A glutamate sits among the aromatic side chains on the β-strands of this target, a DUF3085 domain-containing protein from Pseudomonas. The binder is a nanobody, and each step tries substitutions on the running best. All structures and binding effects here are computed, not measured.

Target: MKLEAENSPVVVGVNQAQIIKTLKKLKSYGPSSFACITDDEGNYVQVAGGRFTCFIERYDAKSKKLFRGYHSNSSTNFEDGSLLSFGAGRVPLKKDEWFNIDDVIEVFSLFNQNQSLPATVYWREINILSQSDG

Starting nanobody: QVQLVESGGGMVQPGGSLRLSCAASGFTFDYYPMSWVRRAPGKGPEWVSTIIASGGKTYYADSVKGRFTISRDNAKNTLYLQMNSLKPEDTALYYCARSIFLKGKHPLFDHWGQGTQVTVSS

Computed backbone of the complex, before any changes:
């Protein structure tokens, strides 16, 4: 398992305390606004945004599919299409795709333990181009 | 409908320069990181460079660092690649790609154009 974050060194063999420290520093306006945890097979979970306003994605290396996380308990402060700004750009999100960082810490922690992700988080496929197409 | 149209390719001798352009339409250009990807004859796609939505930070493949410069003009919805000190190994079809998330050297893309051919031969 490795943990990567914006403007931070890569952490190999990451533990729970390092996950919490990294994710609690996230702020949409930076200097750290996204993070990713990757296993040895190339599967990953990533987060972008800040403490109360972030989204998560999951990549399955075998199927080469990307999924956007959503949940029934999401903050509904925003309409569908509301923008999340972070260091790489802006992303329009559906109203059910907004998370707080404490929910994301649970997702990263379970991923790091090779355990099933929370049953309260659902996954919507995002269309991507194959890395080998072209 | 997302459209990306590359231009500026051509034939050039080793050591020469070219500037590629990509005209973007059908989406809000300044929301997305943008990338150049190339496909050499008989090979799969190779990531070349990425620029974040604001234009404030750039990333390059090791093979092009110091020779290529990615830039964008968000007012004109245009992405650029300045290619200097060109080598025969740079011969490829170059694609402008819309990135959907930045992960170091391995961005993911949801759209790219038809490409523009760059040929470097002596």
């Amino acid at each position: 398992m490795k943990l990567e974050a914006e403007n931070s060194p890569v952490v190999v063999g990451v533990n729970q305390a390092q996950i919490i420290k990294t994710l609690k520093k996230l702020k949409s306006y930076g200097p750290s606004s996204f993070a990713c945890i990757t296993d040895d097979e190339g599967n990953y979970v990533q987060v972008a945004g800040g403490r109360f306003t972030c989204f998560i994605e999951r990549y399955d290396a075998k199927s080469k599919k990307l999924f956007r996380g959503y949940h029934s308990n999401s903050s509904t402060n925003f309409e569908d299409g509301s923008l999340l700004s972070f260091g790489a750009g802006r992303v329009p999100l559906k109203k059910d795709e907004w998370f707080n960082i404490d929910d994301v810490i649970e997702v990263f922690s379970l991923f790091n333990q090779n355990q099933s992700l929370p049953a309260t988080v659902y996954w919507r496929e995002i269309n991507i181009l194959s890395q080998s197409d072209g | 409908q997302v459209q990306l149209v590359e231009s500026g390719g051509g034939m050039v001798q080793p050591g020469g320069s070219l500037r590629l352009s990509c005209a973007a339409s059908g989406f809000t250009f300044d929301y997305y990181p943008m990338s150049w990807v190339r496909r050499a004859p008989g090979k799969g796609p190779e990531w070349v460079s990425t620029i974040i939505a604001s234009g404030g930070k750039t990333y390059y493949a090791d093979s092009v660092k110091g020779r290529f410069t990615i830039s964008r003009d968000n007012a004109k919805n245009t992405l650029y690649l300045q290619m200097n000190s060109l080598k025969p190994e740079d011969t490829a079809l170059y694609y402008c790609a819309r990135s959907i998330f930045l992960k170091g050297k391995h961005p993911l893309f949801d759209h790219w154009g038809q490409g523009t051919q760059v040929t470097v031969s002596s």

Numbering runs sequentially along each chain rather than following an antibody scheme.

## Step 1: Two CDR1 tyrosines

Problem: The starting nanobody has no reliable placement on the target, so its contacts are unknown. What does Y31I/Y32T do?

Solution: It is predicted to be harmful. The placement stays uncertain, leaving no contacts to explain why.

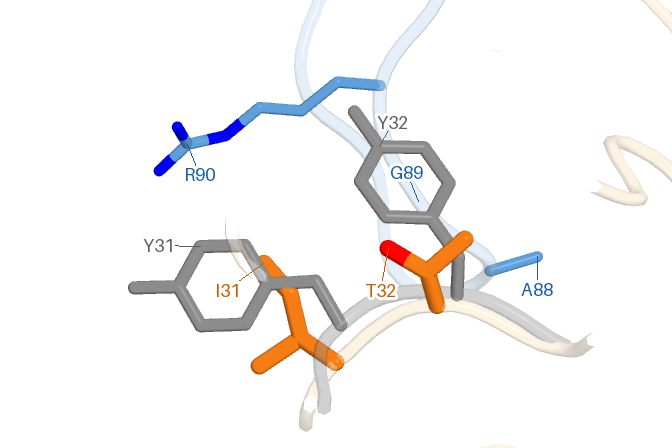
Y31I/Y32T near target Ala88, Gly89 and Arg90, with the old binder laid onto the new pose (old side chains gray, new orange, target blue). Throughout, dashed lines are the polar contacts of just the one model drawn; the discussion ignores those that don't recur across predictions.

## Step 2: Aspartate and methionine

Problem: What about Y31D/F101M, which removes a ring each from CDR1 and CDR3?

Solution: The pair is predicted to destabilize the complex, again without a trustworthy pose to interpret.

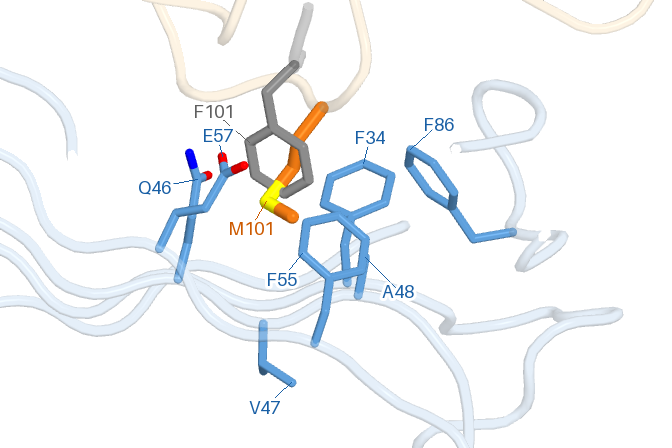
F101M near target Phe34, Gln46, Phe55 and Phe86.

## Step 3: Phenylalanine and leucine

Problem: Y31F/F109L removes a hydroxyl in CDR1 and a ring in CDR3. Does that matter?

Solution: The change is predicted to be harmful, and the binding mode remains unresolved.

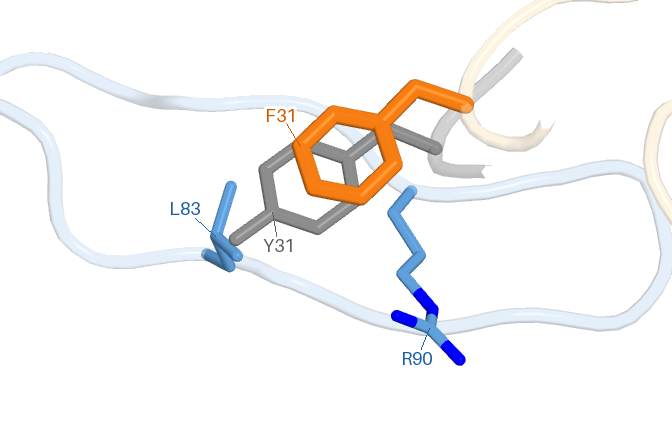
Y31F beside target Leu83 and Arg90.

## Step 4: A CDR3 lysine

Problem: What happens when K105S trades a long, charged side chain for a small, polar one?

Solution: It is predicted to be harmless, but the pose is still undefined. The starting design remains the running best.

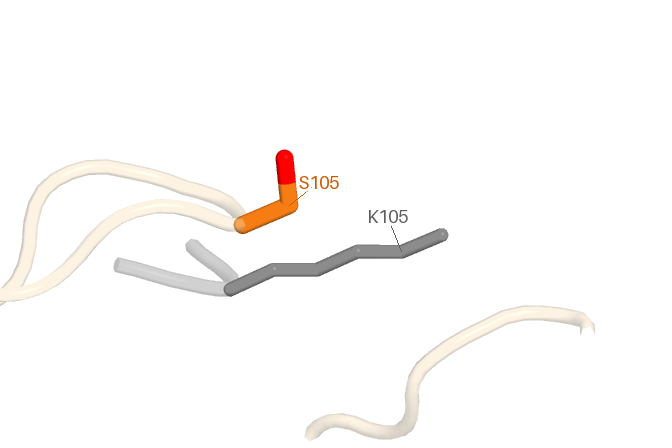
K105S, with no target residue close enough to draw.

## Step 5: Histidine at 100

Problem: I100H puts a polar ring in place of a CDR3 hydrocarbon. How does it fare?

Solution: It is predicted to stabilize the complex and becomes the running best. A credible pose emerges, with binder His100 hydrogen-bonding to target Glu57 and resting against both it and target Leu66. Isoleucine's side chain cannot bond to a carboxylate, so histidine probably helps anchor the loop.

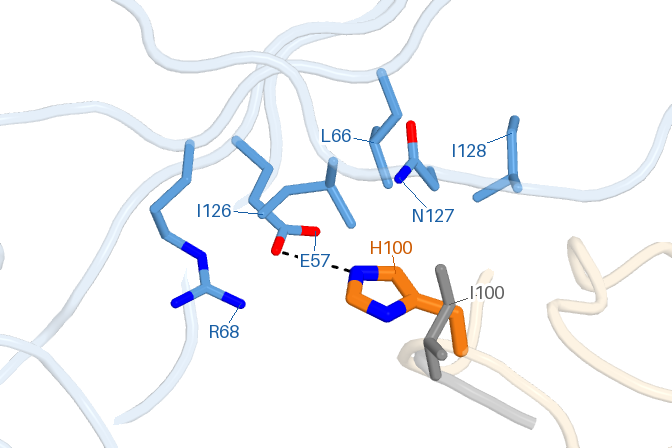
I100H among target Glu57, Leu66 and Arg68.

## Step 6: Lysine and histidine

Problem: Binder Tyr31 touches target Leu83 and Arg90, sharing a backbone hydrogen bond with the latter. Binder Leu108 meets target Tyr59, Leu66 and Ile128. What does Y31K/L108H do?

Solution: It is predicted to destabilize the complex greatly, and the pose becomes unreliable. Lysine may repel the arginine, and histidine may suit the greasy patch poorly.

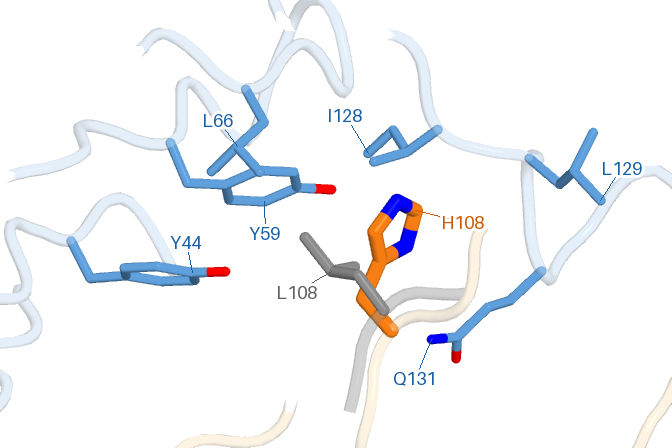
L108H laid onto the earlier design's pose, near target Tyr59, Leu66 and Ile128.

## Step 7: Two phenylalanines

Problem: Binder Tyr32 has no lasting target contact, while binder Lys103 lies against target Cys36 and Tyr44. What follows from Y32F/K103F?

Solution: The pair is predicted to be harmless, and is not kept. Binder Phe32 stays unengaged, and Phe103 meets target Glu4, Ala5, Phe34 and Cys36, perhaps an even trade of contacts.

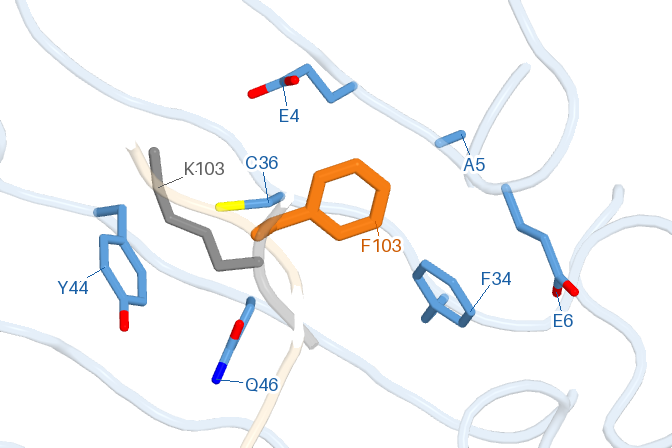
K103F near target Glu4, Phe34, Cys36 and Tyr44.

## Step 8: Neighbors in CDR3

Problem: Binder Leu108 occupies its hydrophobic patch, while Phe109 touches target Gln131 and bonds backbone to backbone with target Leu129. How does L108F/F109I fare?

Solution: It is predicted to be harmful, and the nanobody loses its clear placement. Both replacements are hydrophobic, suggesting that shape matters too.

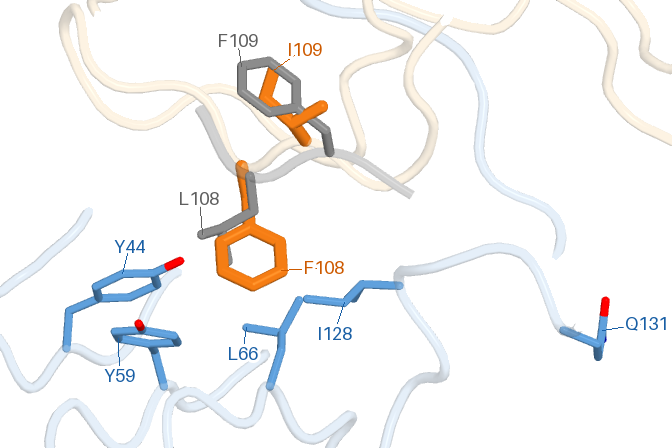
L108F/F109I near target Tyr59, Leu66, Ile128 and Gln131.

## Step 9: Tryptophan and leucine

Problem: Binder Tyr31 rests on target Leu83 and Arg90, and binder Gly104 has no consistent partner. What does the added bulk of Y31W/G104L do?

Solution: It is predicted to stabilize the complex greatly, and both substitutions carry forward. Binder Trp31 keeps the tyrosine's contacts and adds target Pro92, while binder Leu104 reaches target Phe34 and Ala88.

Nearby, binder Phe101 gives up packing against target Phe34 and Gln46, gaining contact with target Val91 and a backbone hydrogen bond to Gln46. Burying more nonpolar surface is the likely benefit, though neither substitution can be credited alone.

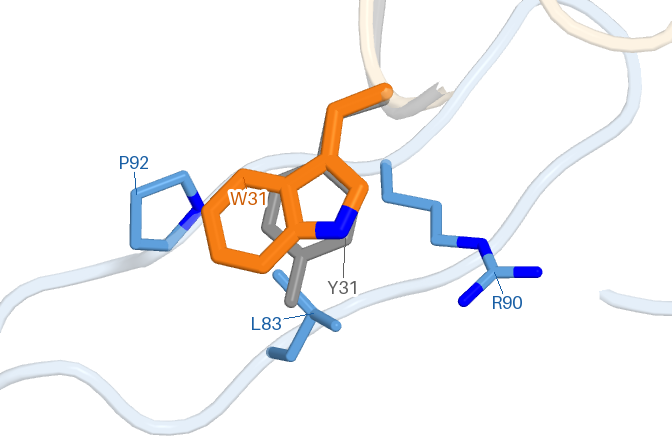
Y31W beside target Leu83, Arg90 and Pro92.

## Step 10: Two isoleucines

Problem: Binder Trp31 spans target Leu83, Arg90 and Pro92, and binder Phe109 touches target Gln131. What about W31I/F109I?

Solution: This is predicted to destabilize the complex. Both positions keep their backbone hydrogen bonds, but of that packing only the Arg90 contact survives. A new salt bridge from binder Asp30 to target Arg90 apparently cannot compensate. Binder Phe101 also loses its bond to target Gln46, and binder Lys103 its links to target Glu4 and Thr38.

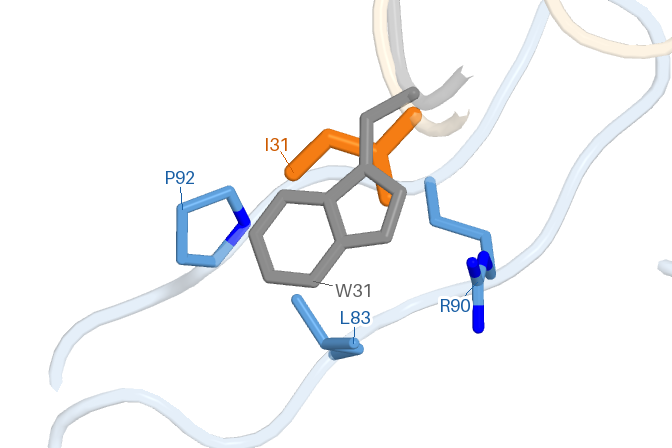
W31I beside target Leu83, Arg90 and Pro92.

## Step 11: Asparagine in CDR2

Problem: Binder Ile52 leans on target Ala88. What does I52N change?

Solution: It is predicted to be harmless, and the running best stands. Binder Asn52 keeps that contact and hydrogen-bonds to the backbone of target Gly87. The same three polar links lost in step 10 disappear, possibly offsetting the gain.

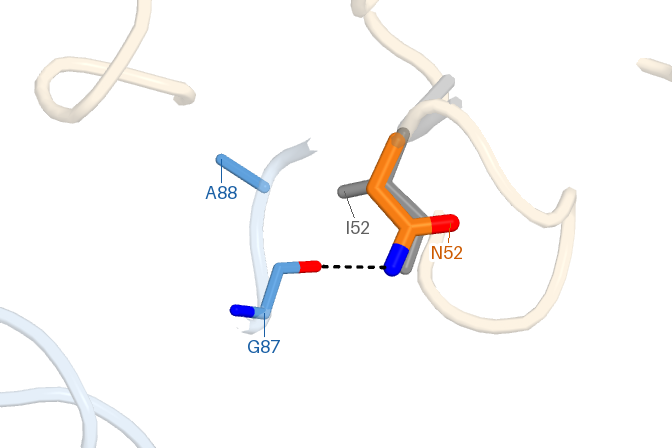
I52N beside target Gly87 and Ala88.

## Step 12: Valine and leucine

Problem: Binder Phe101 contacts target Phe86, Val91 and Gln46, and binder Pro107 makes a backbone hydrogen bond to target Gln131. How does F101V/P107L fare?

Solution: It is predicted to be very harmful, leaving no dependable pose. Lost aromatic packing, a looser loop without proline, or both could be responsible.

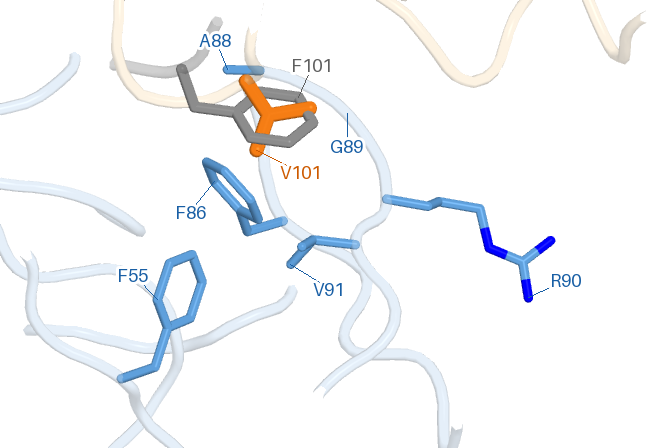
F101V near target Phe55, Phe86, Arg90 and Val91.

## Step 13: Proline and serine

Problem: Neither Thr28 nor Lys105 of the binder steadily touches the target. Does T28P/K105S matter?

Solution: The pair is predicted to be helpful and joins the running best. Neither new residue engages the target. Binder Lys103 gains contact with target Cys36, while binder Phe101 loses its bond to target Gln46 and binder Leu102 leaves target Val47. These shifts do not explain the gain. Proline may stiffen CDR1, but it was never tried alone.

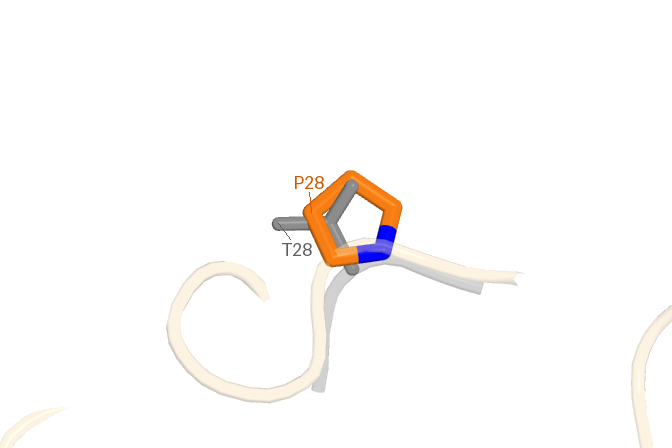
T28P, with no target residue close enough to draw.

## Step 14: An isomer at 108

Problem: Binder Leu108 sits against target Tyr59, Leu66 and Ile128. What happens when L108I moves its branch point?

Solution: The substitution is predicted to destabilize the complex. Contact with target Leu66 disappears while the other two remain, so leucine's shape seems to cover this patch better.

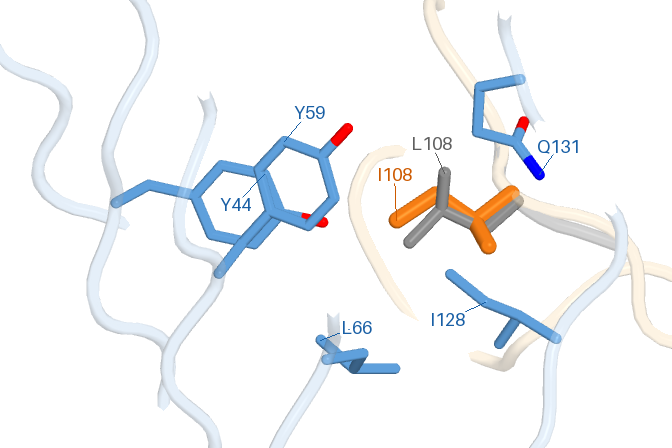
L108I near target Tyr59, Leu66 and Ile128.

## Step 15: Tyrosine and isoleucine

Problem: Binder His100 engages target Glu57 and Leu66, and binder Phe101 now touches target Phe86, Arg90 and Val91. What does H100Y/F101I do?

Solution: It is predicted to be very harmful. Binder Tyr100 keeps histidine's partners, adding a hydrogen bond to target Arg68 and contact with target Ile126. However, binder Ile101 retains only target Phe86, and binder Leu108 loses target Leu66. The lost packing may outweigh the additions, though the two effects cannot be separated.

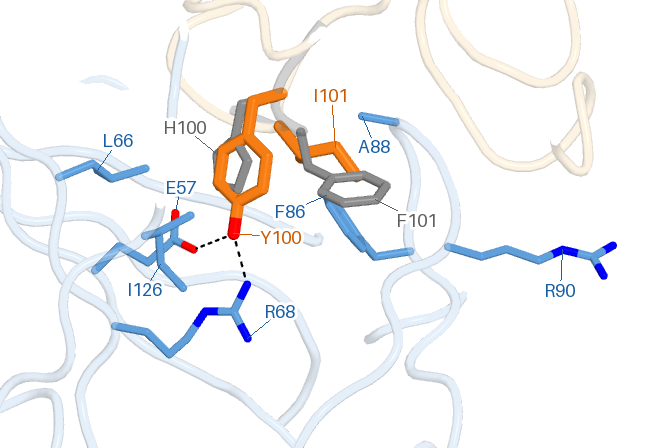
H100Y/F101I near target Glu57, Leu66, Arg68 and Phe86.

## Step 16: Lysine and asparagine

Problem: Binder Trp31 covers target Leu83, Arg90 and Pro92, while binder Pro33 grazes target Ala88. How does W31K/P33N fare?

Solution: It is predicted to destabilize the complex severely, and no convincing pose remains. As in step 6, a positive charge replacing a ring beside target Arg90 is a plausible cause, though losing proline may contribute.

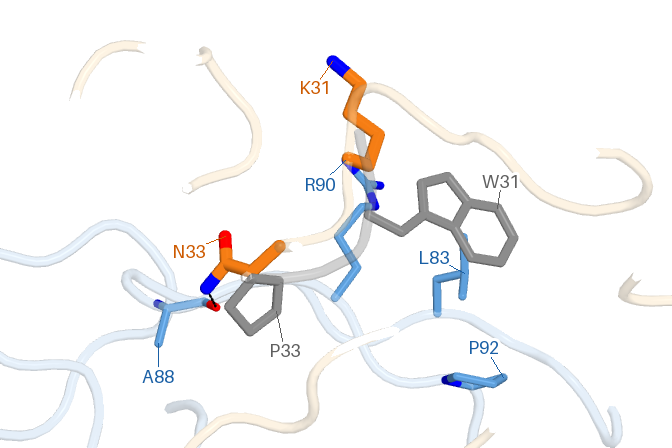
W31K/P33N near target Leu83, Ala88, Arg90 and Pro92.

## What this target wants

The overall best comes from step 13 and carries T28P/Y31W/I100H/G104L/K105S. Its complex is predicted to be far more stable than the starting one, with moderate confidence in the interface.

Final nanobody: QVQLVESGGGMVQPGGSLRLSCAASGFPFDWYPMSWVRRAPGKGPEWVSTIIASGGKTYYADSVKGRFTISRDNAKNTLYLQMNSLKPEDTALYYCARSHFLKLSHPLFDHWGQGTQVTVSS

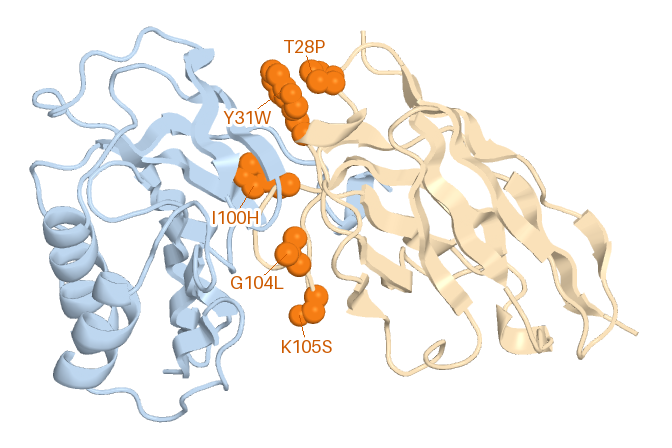
The final complex, with the target pale blue, the binder pale orange and changed side chains as orange spheres.

The predictions favor a polar anchor amid well-fitted hydrophobic groups. The clearest cases are binder His100, bonded to target Glu57, and binder Leu108, against target Tyr59, Leu66 and Ile128. Paired substitutions also support tryptophan at binder position 31 over target Leu83, Arg90 and Pro92, phenylalanine at 101 against target Phe86, and leucine at 104 against target Phe34.

Binder Leu102, never varied, adds packing among the target's phenylalanines, and the backbone of binder Phe109 pairs with target Leu129. Binder positions 52 and 103 appear more tolerant.

The predictions disfavor lysine or isoleucine at 31, nonaromatic residues at 101 or 109, and reshaping Leu108, although of these changes only L108I was tried alone.